Substitutions in a nanobody directed at a TaqI-like specificity domain

The target was a bacterial TaqI-like C-terminal specificity domain-containing protein.

Target sequence: MIRRRGIRVQYICGLLNSKLLDFYFKIVTTTFNSGYFAANKQYVEKLPIRTINFSDPADVARHDRMVALVQSMLTLHKQSAAARLPDEKERITRQIQTTDRQIDKLVYQLYNLTPAEIAIVEGSS

Starting nanobody, numbered sequentially rather than by an antibody scheme: QVQLVESGGGSVQAGGSLRLSCAASGSTSGIIMYGWFRQAPGKEREGVAALSRLIGFLYYADSVKGRFTVSLDNAKNTVYLQMNSLKPEDTALYYCAALDIELYRRNPDGRMSYWGQGTQVTVSA

Predicted structure:
Amino acid sequence: MIRRRGIRVQYICGLLNSKLLDFYFKIVTTTFNSGYFAANKQYVEKLPIRTINFSDPADVARHDRMVALVQSMLTLHKQSAAARLPDEKERITRQIQTTDRQIDKLVYQLYNLTPAEIAIVEGSS
Amino acid sequence: QVQLVESGGGSVQAGGSLRLSCAASGSTSGIIMYGWFRQAPGKEREGVAALSRLIGFLYYADSVKGRFTVSLDNAKNTVYLQMNSLKPEDTALYYCAALDIELYRRNPDGRMSYWGQGTQVTVSA
């Protein structure tokens, strides 16, 4: 039996491309370019990846779900690029949007955001 | 409005430790990042450490890395700066600052939204 050990790259990609981490990427970039902190882009590269407790089956399930969502997203983007018909491309676009929302919802769960905090990130406050 | 009140400053011999506290009160739900800054006589104010509230991003200036630790107690809305292995070069007025998302969105220049009055740290050779 081959066991997966450690965090998969798809998990990291899902986090880094989420609304939550994008929100902070922009804020950190702006704040550190203002001259109050040392202007150094390496700090943006150090945005924290939420680790996974592999002894907790629920946490492993969250990791594995993220991996699956990211794989689905990659497949959808390949399909979108190959699509020739406007109706087909529109359908795939809606599927991408739905998958994207599912990734963001999972990221909010992984970082334990409250509904009020989600509203802050999404700009609904 | 948010008020930031620092405490824990004082005089210490080189090699000693101090812990600074910054209590945030008022409308704190919109704060997305806290920072510690310092200003030594004749020098510009510099960022020492920063912490994001929602994802746990941490920043330390190179001059304090490994010696200083920033942390947040969300329940108390209190930010701490643990300063170990203090050097005479660490002598400065230390400020707590906070970034509010609503004020940031109105003017995204990366300047902190609120500042404390500062607490003096003096390190004797």

Every structure and binding effect described here was predicted by computation, not measured.

The first design changed binder glycine 30 to isoleucine in CDR1 and tyrosine 59 to methionine in CDR2. Gly30 had no lasting target contact, while Tyr59 lay against target Phe32, Phe37 and Tyr43. The design ranked about level with the start, which was kept. Ile30 found no partner, and Met59 met target Val28 and Phe32. Binder Phe57 exchanged some partners, and Leu58 gained a backbone hydrogen bond to target Glu45, so gains may have offset losses.

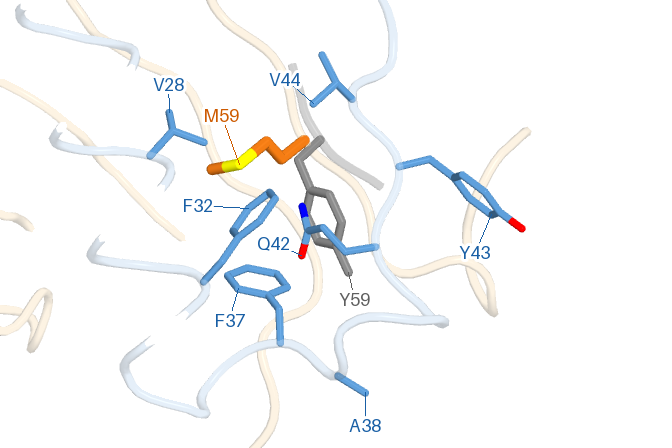
Tyrosine 59 to methionine near target Val28, Phe32, Phe37 and Tyr43, with the old side chain gray, the new one orange and target residues blue. These views use one predicted model apiece and draw its polar contacts as dashes; the discussion ignores those that don't recur across predictions.

Next came leucine 54 to asparagine and phenylalanine 57 to tryptophan, both in CDR2. Leu54 had touched target Tyr24 and Glu117, and Phe57 had rested among target Val28, Phe32, Tyr43, Leu47 and Pro48. This pair ranked worse than the start. Asn54 hydrogen-bonded to target Tyr24 and Glu117, and Trp57 met target Tyr24, Phe25, Val28 and Pro48, but binder Arg53 lost its salt bridge to Glu117. The new polar bonds perhaps did not repay what was lost.

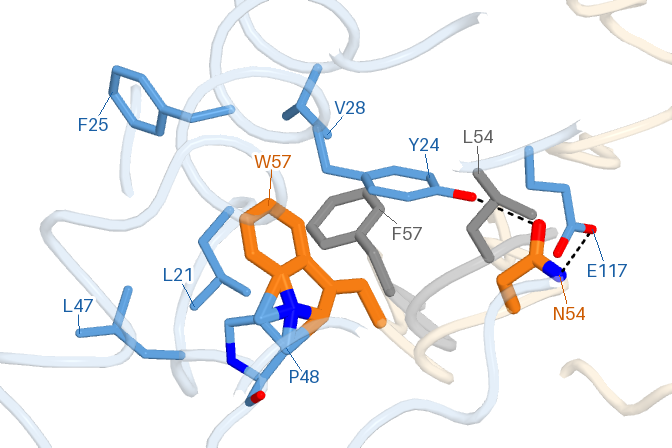
Leucine 54 to asparagine and phenylalanine 57 to tryptophan, with target Tyr24, Val28, Pro48 and Glu117.

Another CDR2 design combined isoleucine 55 to phenylalanine with glycine 56 to phenylalanine. Ile55 had nestled among target Leu20, Tyr24, Pro48 and Tyr111, while Gly56 only grazed Pro48. It ranked worse than the starting nanobody. Phe55 lost target Tyr111, Phe56 made no consistent contact, and binder Ile32 and Arg53 lost their bonds to the target. The added rings may have been too bulky for the loop to seat well.

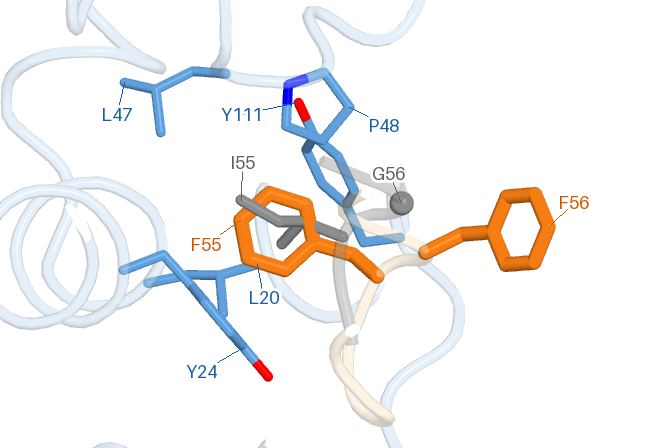
Isoleucine 55 and glycine 56 each to phenylalanine, with target Leu20, Tyr24, Pro48 and Tyr111.

Leucine 54 to valine was then paired with aspartate 109 to asparagine in CDR3. Leu54 had lain against target Tyr24 and Glu117, and Asp109 had brushed target Thr30 and Ser34. Against the start, the result ranked worse. Val54 touched target Tyr24 and Leu113 but lost Glu117 and the backbone hydrogen bond to Tyr24, while Asn109 stayed peripheral. The shorter valine plausibly filled its site less well, though its effect was not isolated.

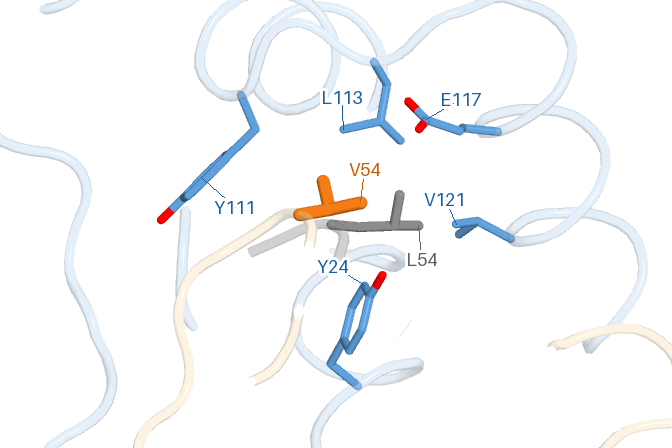
Leucine 54 to valine, with target Tyr24, Leu113 and Glu117.

The following design changed leucine 54 to isoleucine and, in CDR3, isoleucine 101 to leucine. Leu54 had contacted target Tyr24 and Glu117, and Ile101 target Phe23 and Ile120. It ranked far worse than the start. The nanobody could not be placed reliably, leaving no contacts to interpret. Both substitutions only moved a side-chain branch, which suggested that shape mattered at one or both sites.

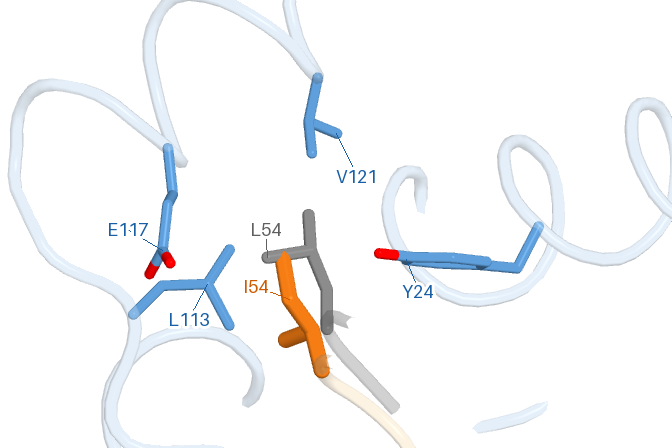
Leucine 54 to isoleucine, with target Tyr24, Leu113, Glu117 and Val121.

Arginine 111 to tyrosine was tested alone in CDR3. Arg111 had leaned on target Tyr36 and hydrogen-bonded to it. The substitution ranked worse than the start. Tyr111 had no stable partner, although binder Met33 reached target Val28 and binder Ile55 reached target Leu21. Arginine's long, flexible side chain probably engaged Tyr36 in a way the rigid ring could not.

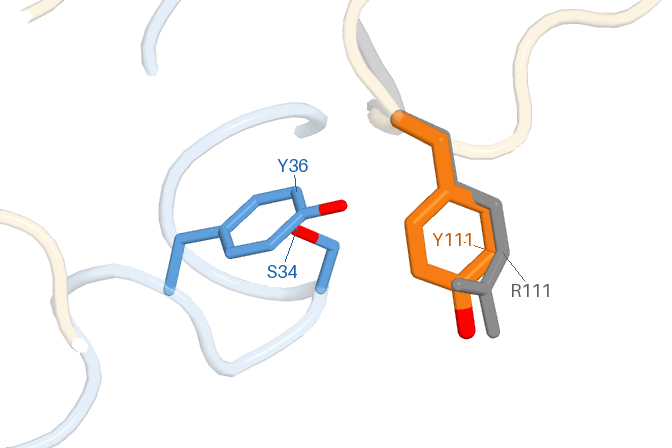
Arginine 111 to tyrosine, with target Ser34 and Tyr36.

Isoleucine 55 to leucine altered only the CDR2 residue lying among target Leu20, Tyr24, Pro48 and Tyr111. This design ranked far worse than the start, and no dependable complex emerged. Because the two side chains match in size and are similarly hydrophobic, isoleucine's branch next to the backbone probably mattered for the fit or the loop's shape.

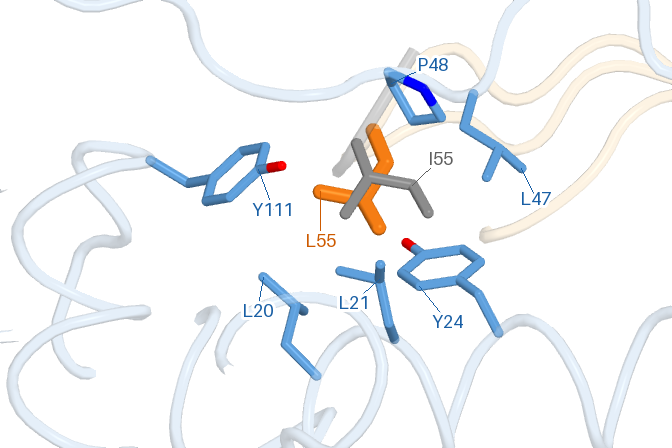
Isoleucine 55 to leucine, with target Leu20, Tyr24, Pro48 and Tyr111.

In CDR3, arginine 105 to tyrosine was combined with aspartate 109 to tyrosine. Arg105 had hydrogen-bonded to the backbone of target Ile120, whereas Asp109 had only skimmed target Thr30 and Ser34. The combination ranked far worse than the start. Its position on the target was uncertain. Loss of the arginine's bond or the bulk of the new rings could have been responsible.

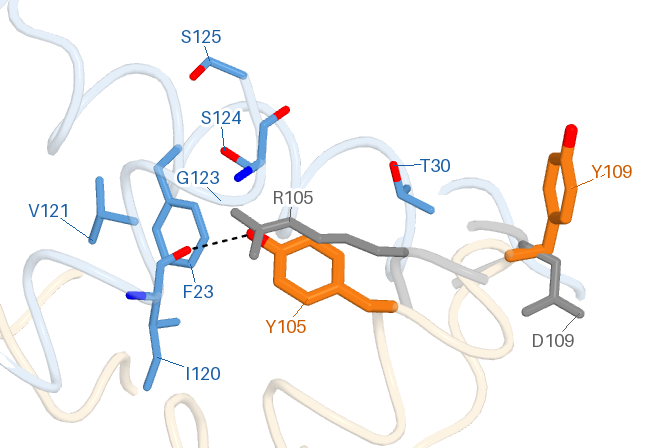
Arginine 105 and aspartate 109 each to tyrosine, with target Phe23, Thr30 and Ile120.

Tyrosine 59 to tryptophan and isoleucine 101 to phenylalanine enlarged residues in CDR2 and CDR3. Tyr59 had met target Phe32, Phe37 and Tyr43, and Ile101 target Phe23 and Ile120. Compared with the start, this ranked far worse. No trustworthy binding arrangement was predicted. Crowding at either already occupied site was a possible cause.

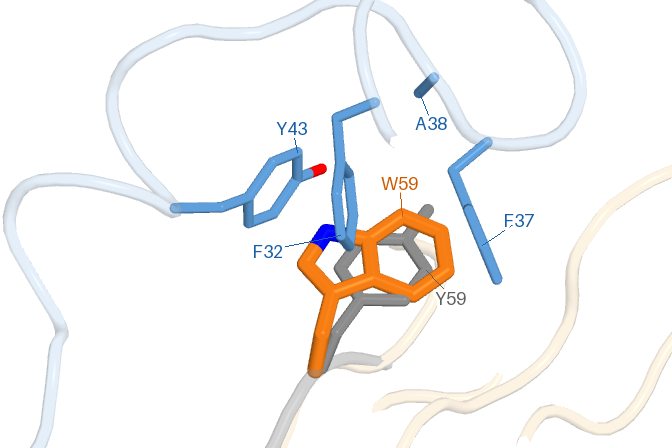
Tyrosine 59 to tryptophan, with the variant overlaid on the earlier design's pose beside target Phe32, Phe37 and Tyr43.

Back in CDR2, serine 52 to glycine accompanied glycine 56 to alanine. Ser52 had rested on target Tyr24, and Gly56 lay at the edge of target Pro48. The design ranked worse than the start. Ala56 now pressed against Pro48, but Gly52 scarcely reached Tyr24. That target tyrosine also lost its packing with binder Ile32 while gaining contacts with binder Arg53 and Phe57. Relocating a flexible glycine may have changed how the loop settled.

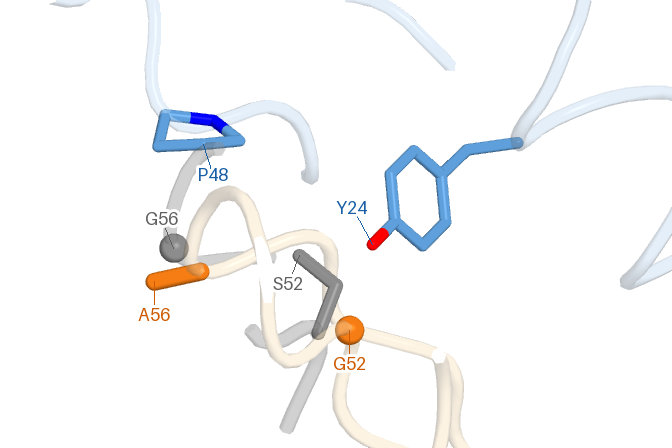
Serine 52 to glycine and glycine 56 to alanine, with target Tyr24 and Pro48.

Proline 108 to asparagine changed a CDR3 residue in only marginal contact with target Thr30. It ranked worse than the start. Asn108 was just as marginal, and binder Phe57 lost target Phe32. The local contacts did not explain the result, though proline may have helped by stiffening the loop.

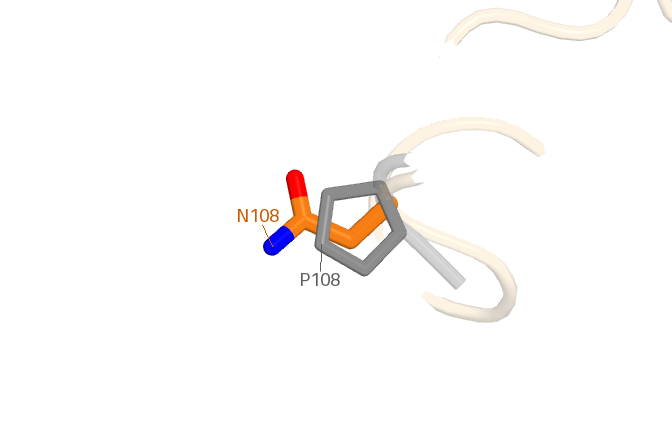
Proline 108 to asparagine, with no target residue near enough to be drawn.

Serine 29 to asparagine in CDR1 came with glycine 110 to phenylalanine in CDR3. Ser29 had grazed target Ile120, and Gly110 had lightly touched target Thr30, Thr31, Ser34 and Tyr36. Together they ranked far worse than the start. The complex could not be modelled with confidence. A ring may not have fitted where glycine ran so near the target, but Asn29 could not be excluded as a cause.

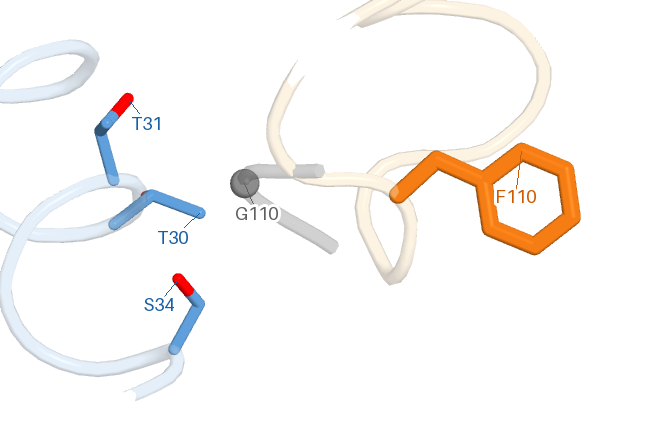
Glycine 110 to phenylalanine, with the variant overlaid on the earlier design's pose beside target Thr30, Thr31 and Ser34.

Leucine 54 to phenylalanine was made alone, at the CDR2 position touching target Tyr24 and Glu117. This design ranked better than the start and became the best design so far. Phe54 kept those contacts, including the backbone hydrogen bond to Tyr24, and added target Leu20, Leu113, Ile120 and Val121. The backbone of binder Arg53 also bonded to Tyr24. The larger ring apparently filled a hydrophobic hollow that leucine had only partly occupied, consistent with the poorer designs carrying asparagine, valine or isoleucine here.

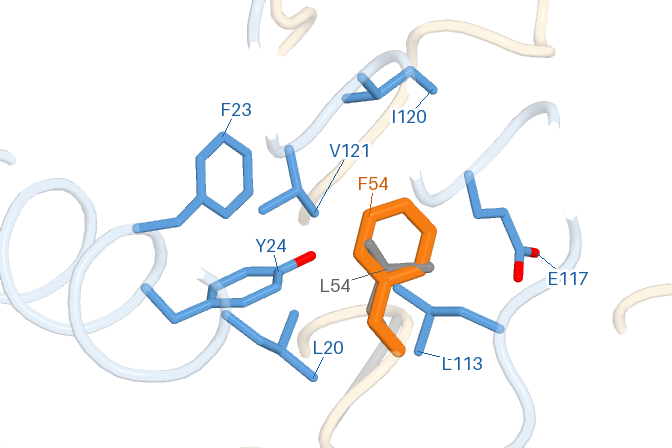
Leucine 54 to phenylalanine, with target Leu20, Tyr24, Leu113, Glu117, Ile120 and Val121.

With Phe54 carried forward, the next design changed serine 29 to tyrosine and phenylalanine 57 to valine. Ser29 had hardly reached target Ile120, and Phe57 at this stage lay against target Val28, Phe32 and Pro48. The pair ranked better than the best design so far, and both substitutions were kept. Tyr29 settled against Ile120. Val57 merely brushed Pro48, but binder Leu58 took over contact with Val28 and Pro48, and binder Met33 met target Thr31. Binder Asp109 and Met112 lost contacts with target Ser34 and Phe37, respectively. The gain could have come from the new CDR1 packing, the rearranged CDR2, or both.

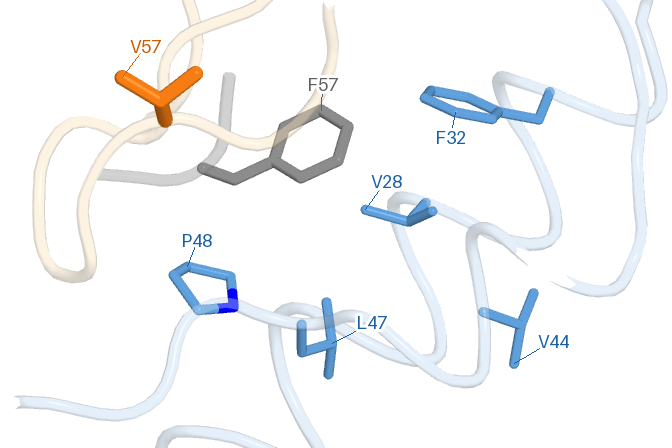
Phenylalanine 57 to valine, with target Val28, Phe32 and Pro48.

Isoleucine 55 to leucine was then repeated in this new background, where Ile55 touched target Leu20, Leu21, Tyr24, Pro48 and Tyr111. It ranked worse than the best design so far. Leu55 kept the same partners, but binder Phe54 lost target Ile120. The altered branching may have nudged the neighbouring ring, again pointing to a preference for isoleucine's shape.

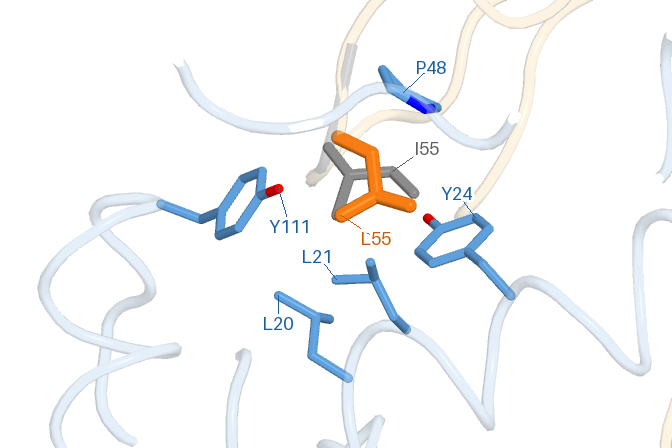
Isoleucine 55 to leucine, with target Leu20, Leu21, Tyr24, Pro48 and Tyr111.

Tyrosine 29 to tryptophan was paired with leucine 99 to valine in CDR3. Tyr29 had rested on target Ile120, and Leu99 had faint contact with target Ile27 and Thr31. Relative to the best design so far, this ranked worse. Trp29 retained Ile120 and Val99 pressed on Ile27, but the nanobody shifted on the target. Binder Met33 changed partners, binder Ile32 lost target Ile27, and framework Phe37 lost target Tyr36. The shift, attributable to neither substitution alone, may have cost more than it added.

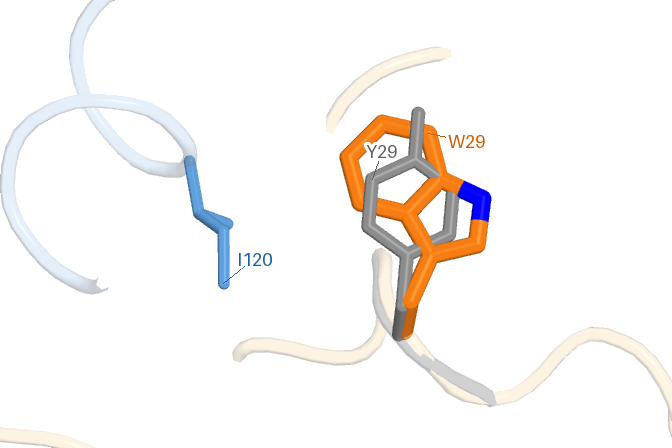
Tyrosine 29 to tryptophan beside target Ile120, with the old binder overlaid on the new pose.

The best design overall carried serine 29 to tyrosine, leucine 54 to phenylalanine and phenylalanine 57 to valine. It ranked far better than the start, and its interface was predicted with confidence.

Final sequence: QVQLVESGGGSVQAGGSLRLSCAASGSTYGIIMYGWFRQAPGKEREGVAALSRFIGVLYYADSVKGRFTVSLDNAKNTVYLQMNSLKPEDTALYYCAALDIELYRRNPDGRMSYWGQGTQVTVSA

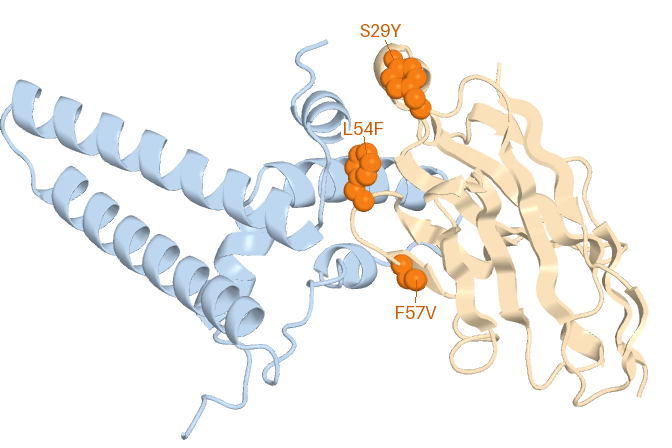
The whole final complex, with the target pale blue, the binder pale orange and side chains differing from the start as orange spheres.

The predictions favored a binder with a closely fitted hydrophobic CDR2 around target Tyr24. The clearest preferences were phenylalanine at binder position 54, reaching target Leu113, Ile120 and Val121, and isoleucine at 55, against target Leu20, Pro48 and Tyr111. Tyrosine at binder position 29 and the small valine at 57 were favored as a pair. In CDR3, arginine was preferred to tyrosine at 111, beside target Tyr36, and proline to asparagine at 108.

The favored interface also retained hydrophobic binder Ile32 and Ile101 on target Phe23, binder Tyr59 among the target's aromatic rings, and hydrogen bonds from binder Tyr104 and Arg105 to target Thr30 and Ile120. Binder Arg53 paired with target Glu117, while framework Phe37 and Gly47 held target Tyr36. None of these binder residues was tested alone.

The predictions argued against leucine at binder position 55. Less directly, because the substitutions came in pairs, they disfavored smaller or beta-branched residues at 54, tryptophan at 29, 57 or 59, and new rings at 55, 56, 101, 105, 109 or 110. Added bulk appeared to help where there was unfilled hydrophobic surface within reach and the surrounding contacts could stay in place.